The site on the FAS1-like dehydratase domain-containing protein posed a mixed chemical problem. An exposed β-strand offered backbone hydrogen bonds amid charged side chains, while the neighbouring helices and loops presented a largely nonpolar surface. The starting minibinder, of 66 residues, met this site with a strand and a helix. All structures and binding effects described here came from computational prediction, not laboratory measurement.

Target sequence: MPLDPAVIGTELPPSTLTVDAGRLRFLAKAIGETNPVFTDDAAAKAAGHQSLPVPPTFLFSIELEQPDPFAWMARLGVDLRTVLHGEQRFDYHSVAHAGDTLTARPRIVDIYSKKGGALEFVVKQTDVTRADGTAVAELTSVIVIRNPGAAA

Starting binder, the initial lead: MKRLIIEILPDDDDDDERVKIQVRLQDGDKEKTFNVEYPLAFFKSNSDENRLFYKTMLRAGNKLLP

Structure prediction before any mutation:
């Protein structure tokens, strides 16, 4: 089930999220984060933040706010059961804070295969900006597709 | 400039039944690298493996902020 290289350059639907402090606190608790900068407004202010800072990796969650955040893979004919997250990179330019409205704009930037097509790779790059257009981060995701039909 | 990279490392010989994840944290000219390994049998599906990747990623990201 080879991916069509003509999809390289495709812009995927953007996602917008206003960052909620409660969600940041919930995430910190869920991952066992104990640094009060991430959960306590007074500690965040003492560290120089106007509100709770958004961890760089939380920015990955913006795209998950869509009702069907994986629809783009299904449109490519990808069975999600075959998918692994192979690599994630964050290039961080500025700190976002609770209360910011952030827009994530993803695009497919590369497709390639290895092991005779047994592994296919989709590279997605996402630009994250504030409402005023200021860059927060670039995210790069390498998604690995295991093709059982190519097991010969 | 701060950069975070999380990747599954290539299998050395395909006879290892382990998942190897490398995390690199860059802050200016400083870099920290650490690797974690888990038995492949620990994962019952790609979804389980993806959850661990995501959790590893989230925990690593908080280390980049002051």
């Amino acid at each position: 089930m080879p991916l069509d290289p003509a999809v390289i350059g495709t812009e995927l639907p953007p996602s917008t999220l206003t960052v909620d402090a409660g969600r940041l606190r919930f995430l910190a608790k869920a991952i066992g984060e104990t640094n009060p900068v991430f959960t306590d407004d007074a500690a965040a202010k003492a560290a120089g933040h106007q509100s709770l800072p958004v961890p760089p990796t939380f920015l990955f969650s913006i795209e998950l706010e869509q009702p069907d955040p994986f629809a783009w893979m299904a449109r490519l004919g990808v069975d999600l059961r075959t998918v692994l997250h192979g690599e994630q990179r964050f290039d961080y330019h500025s700190v976002a804070h609770a209360g910011d409205t952030l827009t994530a704009r993803p695009r497919i930037v590369d497709i390639y295969s290895k092991k005779g097509g047994a592994l296919e790779f989709v590279v997605k790059q996402t630009d994250v900006t504030r409402a005023d257009g200021t860059a927060v981060a670039e995210l790069t995701s390498v998604i690995v597709i295991r093709n059982p039909g190519a097991a010969a | 400039m701060k950069r975070l990279i999380i990747e599954i490392l290539p299998d050395d010989d395909d006879d290892d039944e382990r998942v190897k994840i490398q995390v690199r944290l860059q802050d200016g000219d400083k870099e920290k690298t650490f690797n974690v390994e888990y038995p492949l049998a620990f994962f019952k599906s790609n979804s389980d493996e993806n959850r661990l990747f995501y959790k590893t990623m989230l925990r690593a990201g908080n280390k980049l902020l002051p």

## Positions 4 and 54

A variant carrying asparagine in place of Leu4 and histidine in place of Tyr54 was predicted to bind far more weakly than the starting design. Binder Leu4 had rested against target Phe90, and binder Tyr54 had touched target Phe60 and hydrogen-bonded to Ser61. The variant could not be placed reliably on the target, so lost nonpolar contact was only a possible explanation.

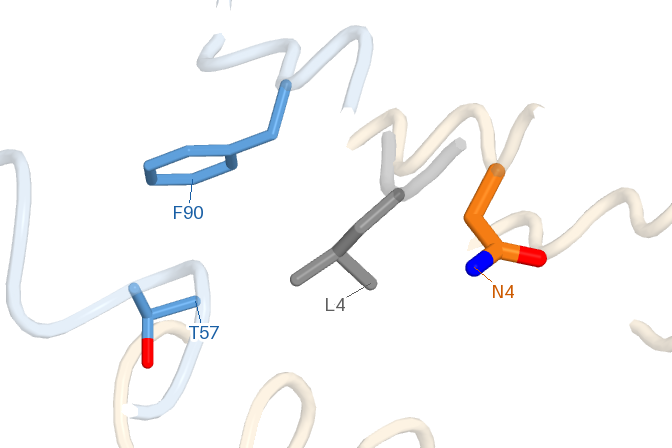
Asparagine (orange) in place of Leu4 (gray) near target Thr57 and Phe90 (blue), with the variant superposed on the earlier pose. Dashes in these pictures mark polar contacts in a single prediction; a bond that most other predictions lack is treated as absent in the text.

## Positions 5 and 8

Following the introduction of tryptophan in place of Ile5 and threonine in place of Ile8, predicted binding was essentially unchanged. The indole kept contact with target Arg89 and added a hydrogen bond to Glu87, without evident benefit. Binder Thr8 preserved the backbone bond to target Gly86, which needed no particular side chain. Neither substitution was kept.

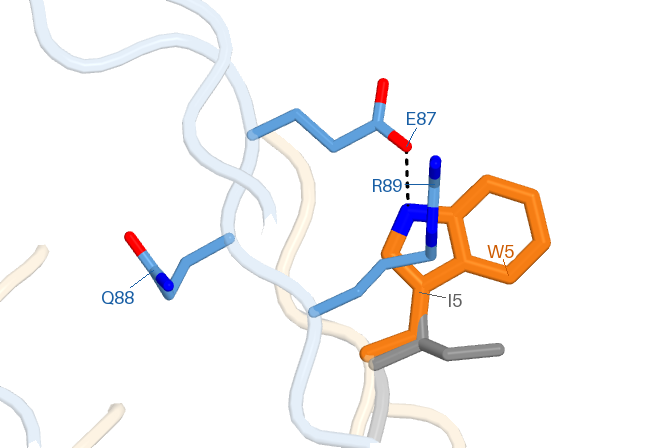
Tryptophan in place of Ile5, with target Glu87, Gln88 and Arg89.

## Positions 7 and 59

When asparagine in place of Glu7 and lysine in place of Arg59 were included, the binder was expected to track the current lead closely. Asn7 removed a negative charge beside target Glu87, while Lys59 touched target Ile31 without the arginine's hydrogen bond to its backbone. A small gain and loss may have cancelled, and the lead stood.

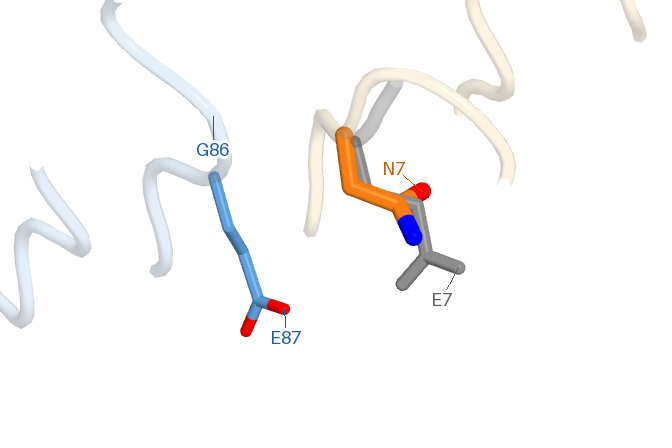
Asparagine in place of Glu7, with target Gly86 and Glu87.

## Positions 6 and 46

With alanine in place of both Ile6 and Asn46, computed affinity stayed about where it was. Binder Ala6 kept the backbone bond to target Gln88 but no longer reached Phe90. Ala46 gave up hydrogen bonds to target Arg146 and the Arg81 backbone. Both original side chains therefore appeared dispensable, although the variant was not adopted.

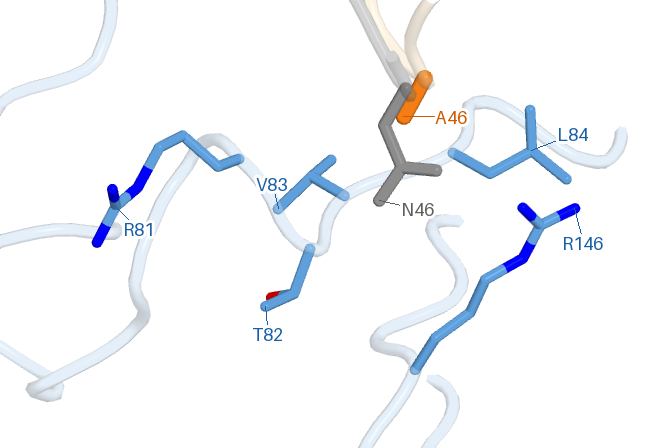
Alanine in place of Asn46, with target Arg81 to Leu84 and Arg146.

## Positions 7 and 58

The binder bearing lysine in place of Glu7 and phenylalanine in place of Leu58 outperformed the current lead in predicted binding. Lys7 put a positive charge beside target Glu87, though no salt bridge appeared. Binder Phe58 lay against target Leu27 and Thr57, losing the leucine's contact with Ile31 and backbone bond to Thr57. Binder Tyr54 also switched its hydrogen bond from target Ser61 to His85. Charge complementarity or the larger nonpolar face could have helped, and both substitutions were carried forward.

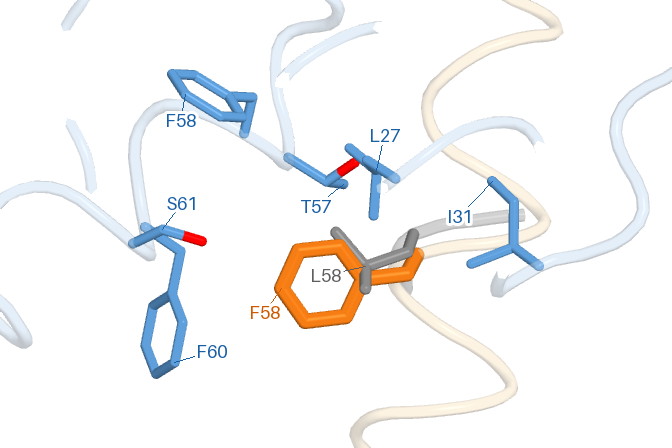
Phenylalanine in place of Leu58, with target Leu27, Ile31, Thr57 and Phe60.

## Positions 46 and 50

After substitution of glutamate in place of Asn46 and aspartate in place of Asn50, the complex showed impaired binding in the model. Glu46 formed a salt bridge with target Arg146 but lost the bond to the Arg81 backbone. Asp50 retained the bond to the backbone of target His85 but not Val83. Unlike an amide, a carboxylate cannot donate hydrogen bonds. Since position 46 had tolerated alanine, suspicion fell on position 50. The pair was discarded.

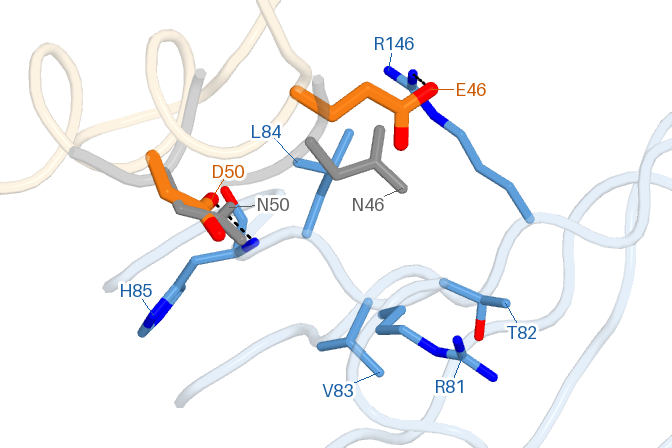
Glutamate in place of Asn46 and aspartate in place of Asn50, with target Arg81 to His85 and Arg146.

## Positions 5 and 53

Given leucine in place of both Ile5 and Phe53, the binder was expected to underperform the current lead. Leu5 maintained the contacts with target Glu87 and Arg89. Whereas binder Phe53 had covered the target strand from His85 to Gln88, Leu53 reached only His85. Losing the broad, flat ring seemed the likelier cost, and the lead was retained.

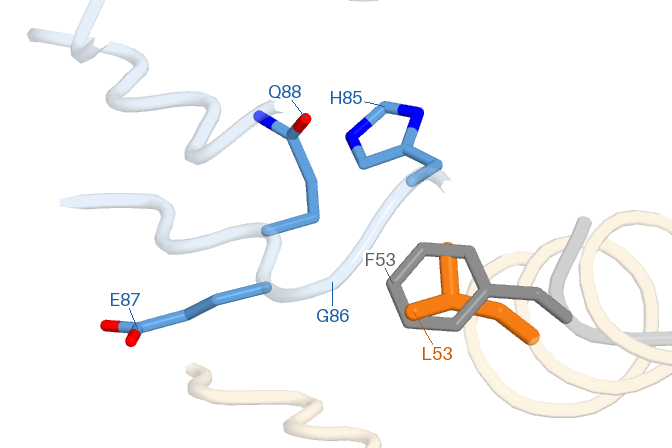
Leucine in place of Phe53, with target His85 to Gln88.

## Positions 6 and 54

With threonine in place of Ile6 and glutamate in place of Tyr54, predicted affinity rose. Thr6, a β-branched residue suited to strands, kept the backbone bond to target Gln88 but lost contact with Phe90. Glu54 relinquished target Phe60 while still hydrogen-bonding to His85, which binder Asn50 now also touched. A carboxylate may have partnered the imidazole better, although the contacts did not clearly explain the gain. This variant became the lead.

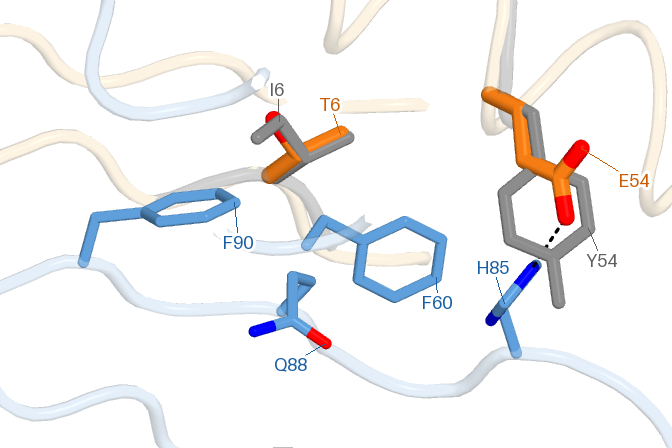
Threonine in place of Ile6 and glutamate in place of Tyr54, with target Phe60, His85, Gln88 and Phe90.

## Positions 1 and 62

A binder with glycine in place of Met1 and aspartate in place of Asn62 fell far below the current lead in predicted binding. Gly1 lost the methionine's contacts with target Asp91 and His93. Binder Asn62 had hydrogen-bonded to target Glu33, whereas Asp62 confronted it with another negative charge. That repulsion probably contributed, and neither substitution survived.

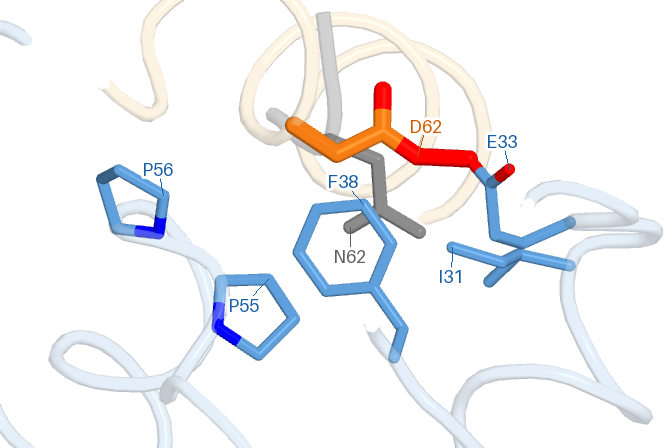
Aspartate in place of Asn62, with target Glu33, Phe38 and Pro55.

## Positions 4 and 53

Once isoleucine stood in place of Leu4 and tyrosine in place of Phe53, modelled binding weakened. Ile4 kept its hold on target Phe90 and also reached Pro56. Tyr53 hydrogen-bonded to the backbone of target Gln88, but binder Asn50 and Glu54 fitted less closely against His85, and binder Phe58 left target Phe60. The added hydroxyl may have displaced the helix. The lead did not change.

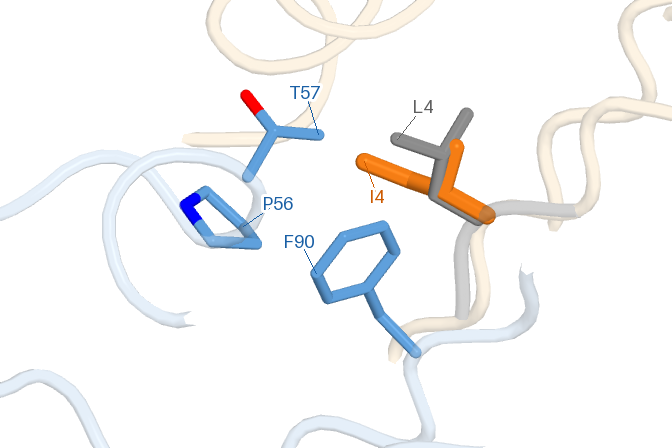
Isoleucine in place of Leu4, with target Pro56, Thr57 and Phe90.

## Positions 1 and 4

With arginine in place of Met1 and phenylalanine in place of Leu4 included, the binder was expected to trail the current lead by a wide margin. No trustworthy arrangement of the complex emerged, leaving no new contacts to interpret. An aromatic ring may have been too bulky beside target Phe90, but the loss of binder Met1 could also have mattered. Both were set aside.

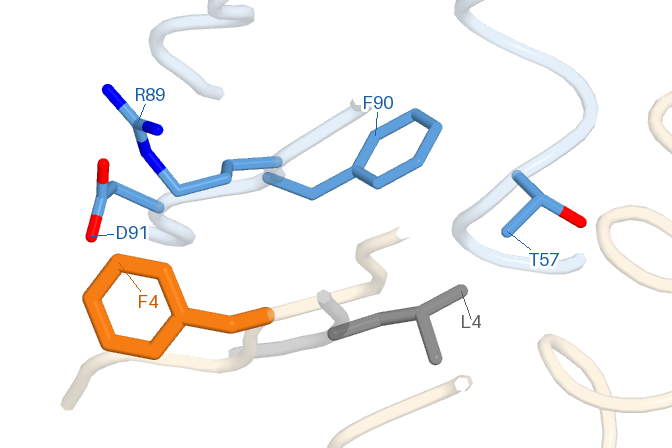
Phenylalanine in place of Leu4, with target Thr57, Arg89, Phe90 and Asp91.

## Positions 59 and 66

With lysine in place of Arg59 and leucine in place of Pro66, computed affinity increased. Lys59 here preserved the hydrogen bond to the backbone of target Ile31. The binder's terminal proline had only grazed target Asn35 and His49, whereas Leu66 settled against Phe38. Because Lys59 had appeared earlier in a neutral variant, this nonpolar contact was the more plausible cause. Both substitutions entered the lead.

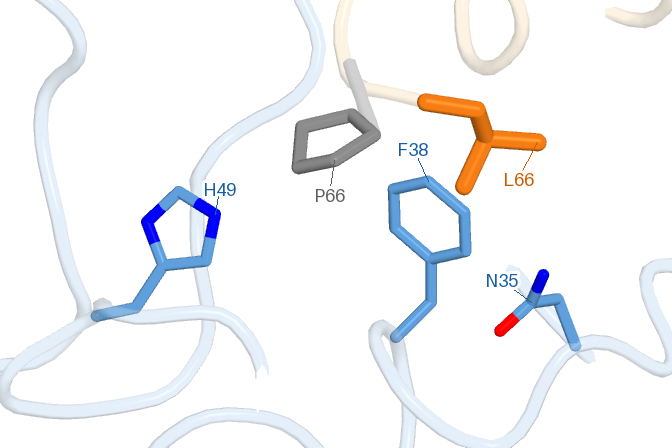
Leucine in place of Pro66, with target Asn35, Phe38 and His49.

## Positions 53 and 64

The variant containing leucine in place of Phe53 and asparagine in place of Leu64 was predicted to bind far less well than the current lead. Leu53 again reached only target His85, to which binder Glu54 no longer hydrogen-bonded. Asn64 abandoned the leucine's contact with target Pro56. Thinner nonpolar coverage at both places probably explained the decline, and the variant was dropped.

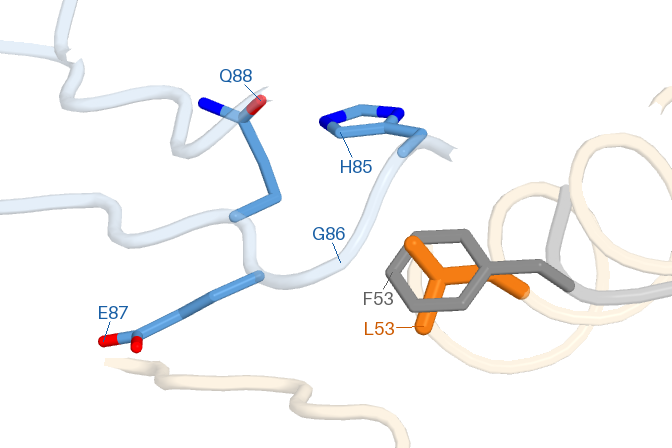
Leucine in place of Phe53, with target His85 to Gln88.

## Positions 5 and 40

Following the introduction of threonine in place of Ile5 and lysine in place of Leu40, the complex showed improved predicted binding. Thr5 kept the contacts with target Glu87 and Arg89, polar neighbours that may have suited its hydroxyl. Leu40 had made no lasting contact, and Lys40 sat near the similarly charged target Arg146. Elsewhere, binder Asp11, Asp13 and Asp14 formed salt bridges with target Lys114, Arg146 and Lys115, respectively. The benefit may thus have arisen indirectly, through this acidic loop. Both substitutions were retained.

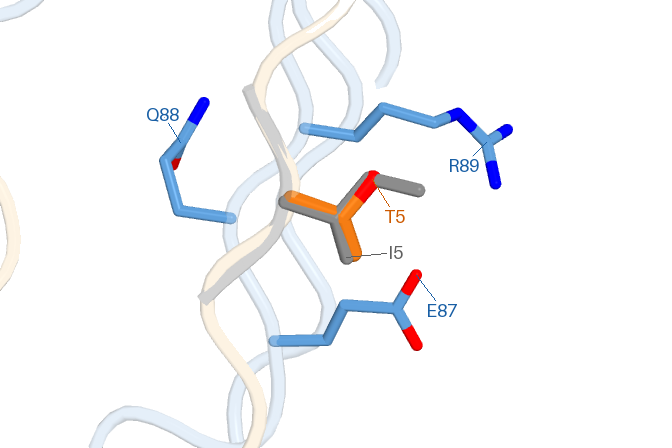
Threonine in place of Ile5, with target Glu87, Gln88 and Arg89.

## Positions 4 and 10

When lysine in place of Leu4 and leucine in place of Pro10 were present, the binder was expected to underperform the current lead. Its strand slipped by two residues: Lys4 paired with target Tyr92, Thr6 with Phe90, and position 10, previously disengaged, with Gly86. The shift may have kept the lysine's charge away from target Phe90, or been invited by the backbone NH that proline had lacked. The variant was not kept.

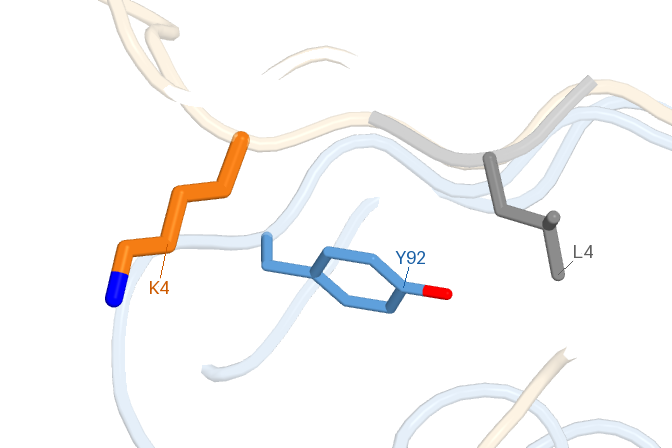
Lysine in place of Leu4 beside target Tyr92, with the earlier binder superposed on the new pose.

## Positions 14 and 65

With leucine in place of Asp14 and alanine in place of Leu65, predicted affinity fell. Leu14 traded the salt bridge to target Lys115 for contacts with Leu84, Leu119 and Arg146, and binder Asp13 and Glu49 lost their bridges to Arg146. Ala65 was too short to engage target Phe38, Pro53, Tyr92 and Val95 as the leucine had. Either loss could have been responsible, and the lead was retained.

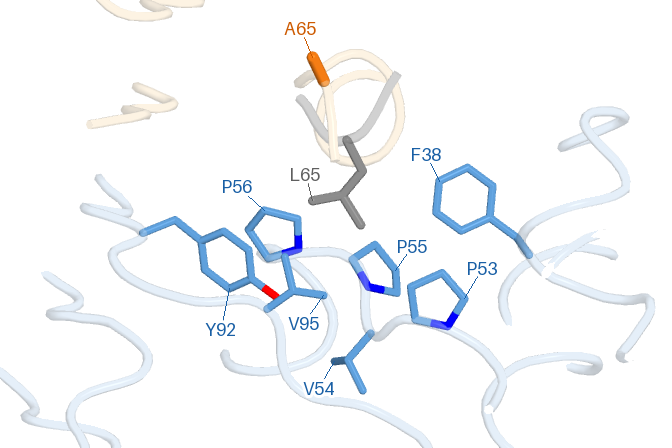
Alanine in place of Leu65, with target Phe38, Pro53, Tyr92 and Val95.

## The resulting design

The best design was the variant that introduced Thr5 and Lys40, having inherited Thr6, Lys7, Glu54, Phe58, Lys59 and Leu66. It was predicted to bind far better than the starting binder, with a confidently modelled interface.

Final sequence: MKRLTTKILPDDDDDDERVKIQVRLQDGDKEKTFNVEYPKAFFKSNSDENRLFEKTMFKAGNKLLL

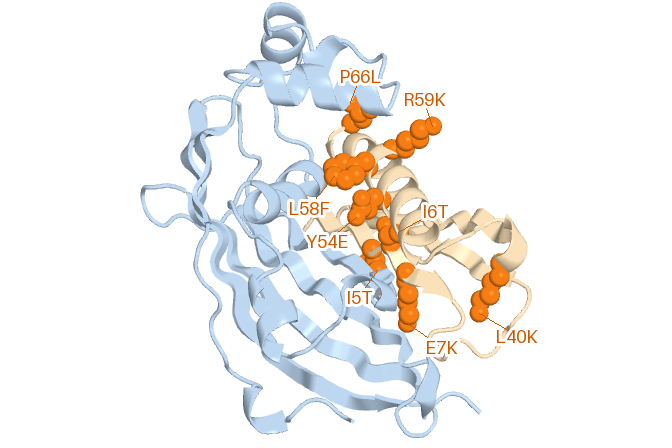
The final complex, with the target pale blue, the binder pale orange and the substituted side chains as orange spheres.

## Requirements of the site

Because substitutions came in pairs, individual preferences remained inferences. The predictions favored a binder strand whose positions 2, 4, 6 and 8 paired with target Tyr92, Phe90, Gln88 and Gly86. Leucine was preferred at binder position 4, where every replacement accompanied a decline, as did both replacements of Met1. Threonine suited positions 5 and 6, and lysine suited position 7, beside target Glu87.

In and just beyond the binder helix, the predictions favored Phe53 across the target strand, Met57 and Phe58 against target Phe60, and leucines at 64 to 66 over the surface around target Phe38 and Pro56. The favored polar groups were binder Asn50 at the target backbone, Glu54 at target His85, Asn62 at target Glu33, and an acidic loop facing target Lys114, Lys115 and Arg146. The predictions argued against carboxylates at binder positions 50 and 62, leucine or tyrosine at 53, small or polar residues at 64 and 65, and any slip in the strand register.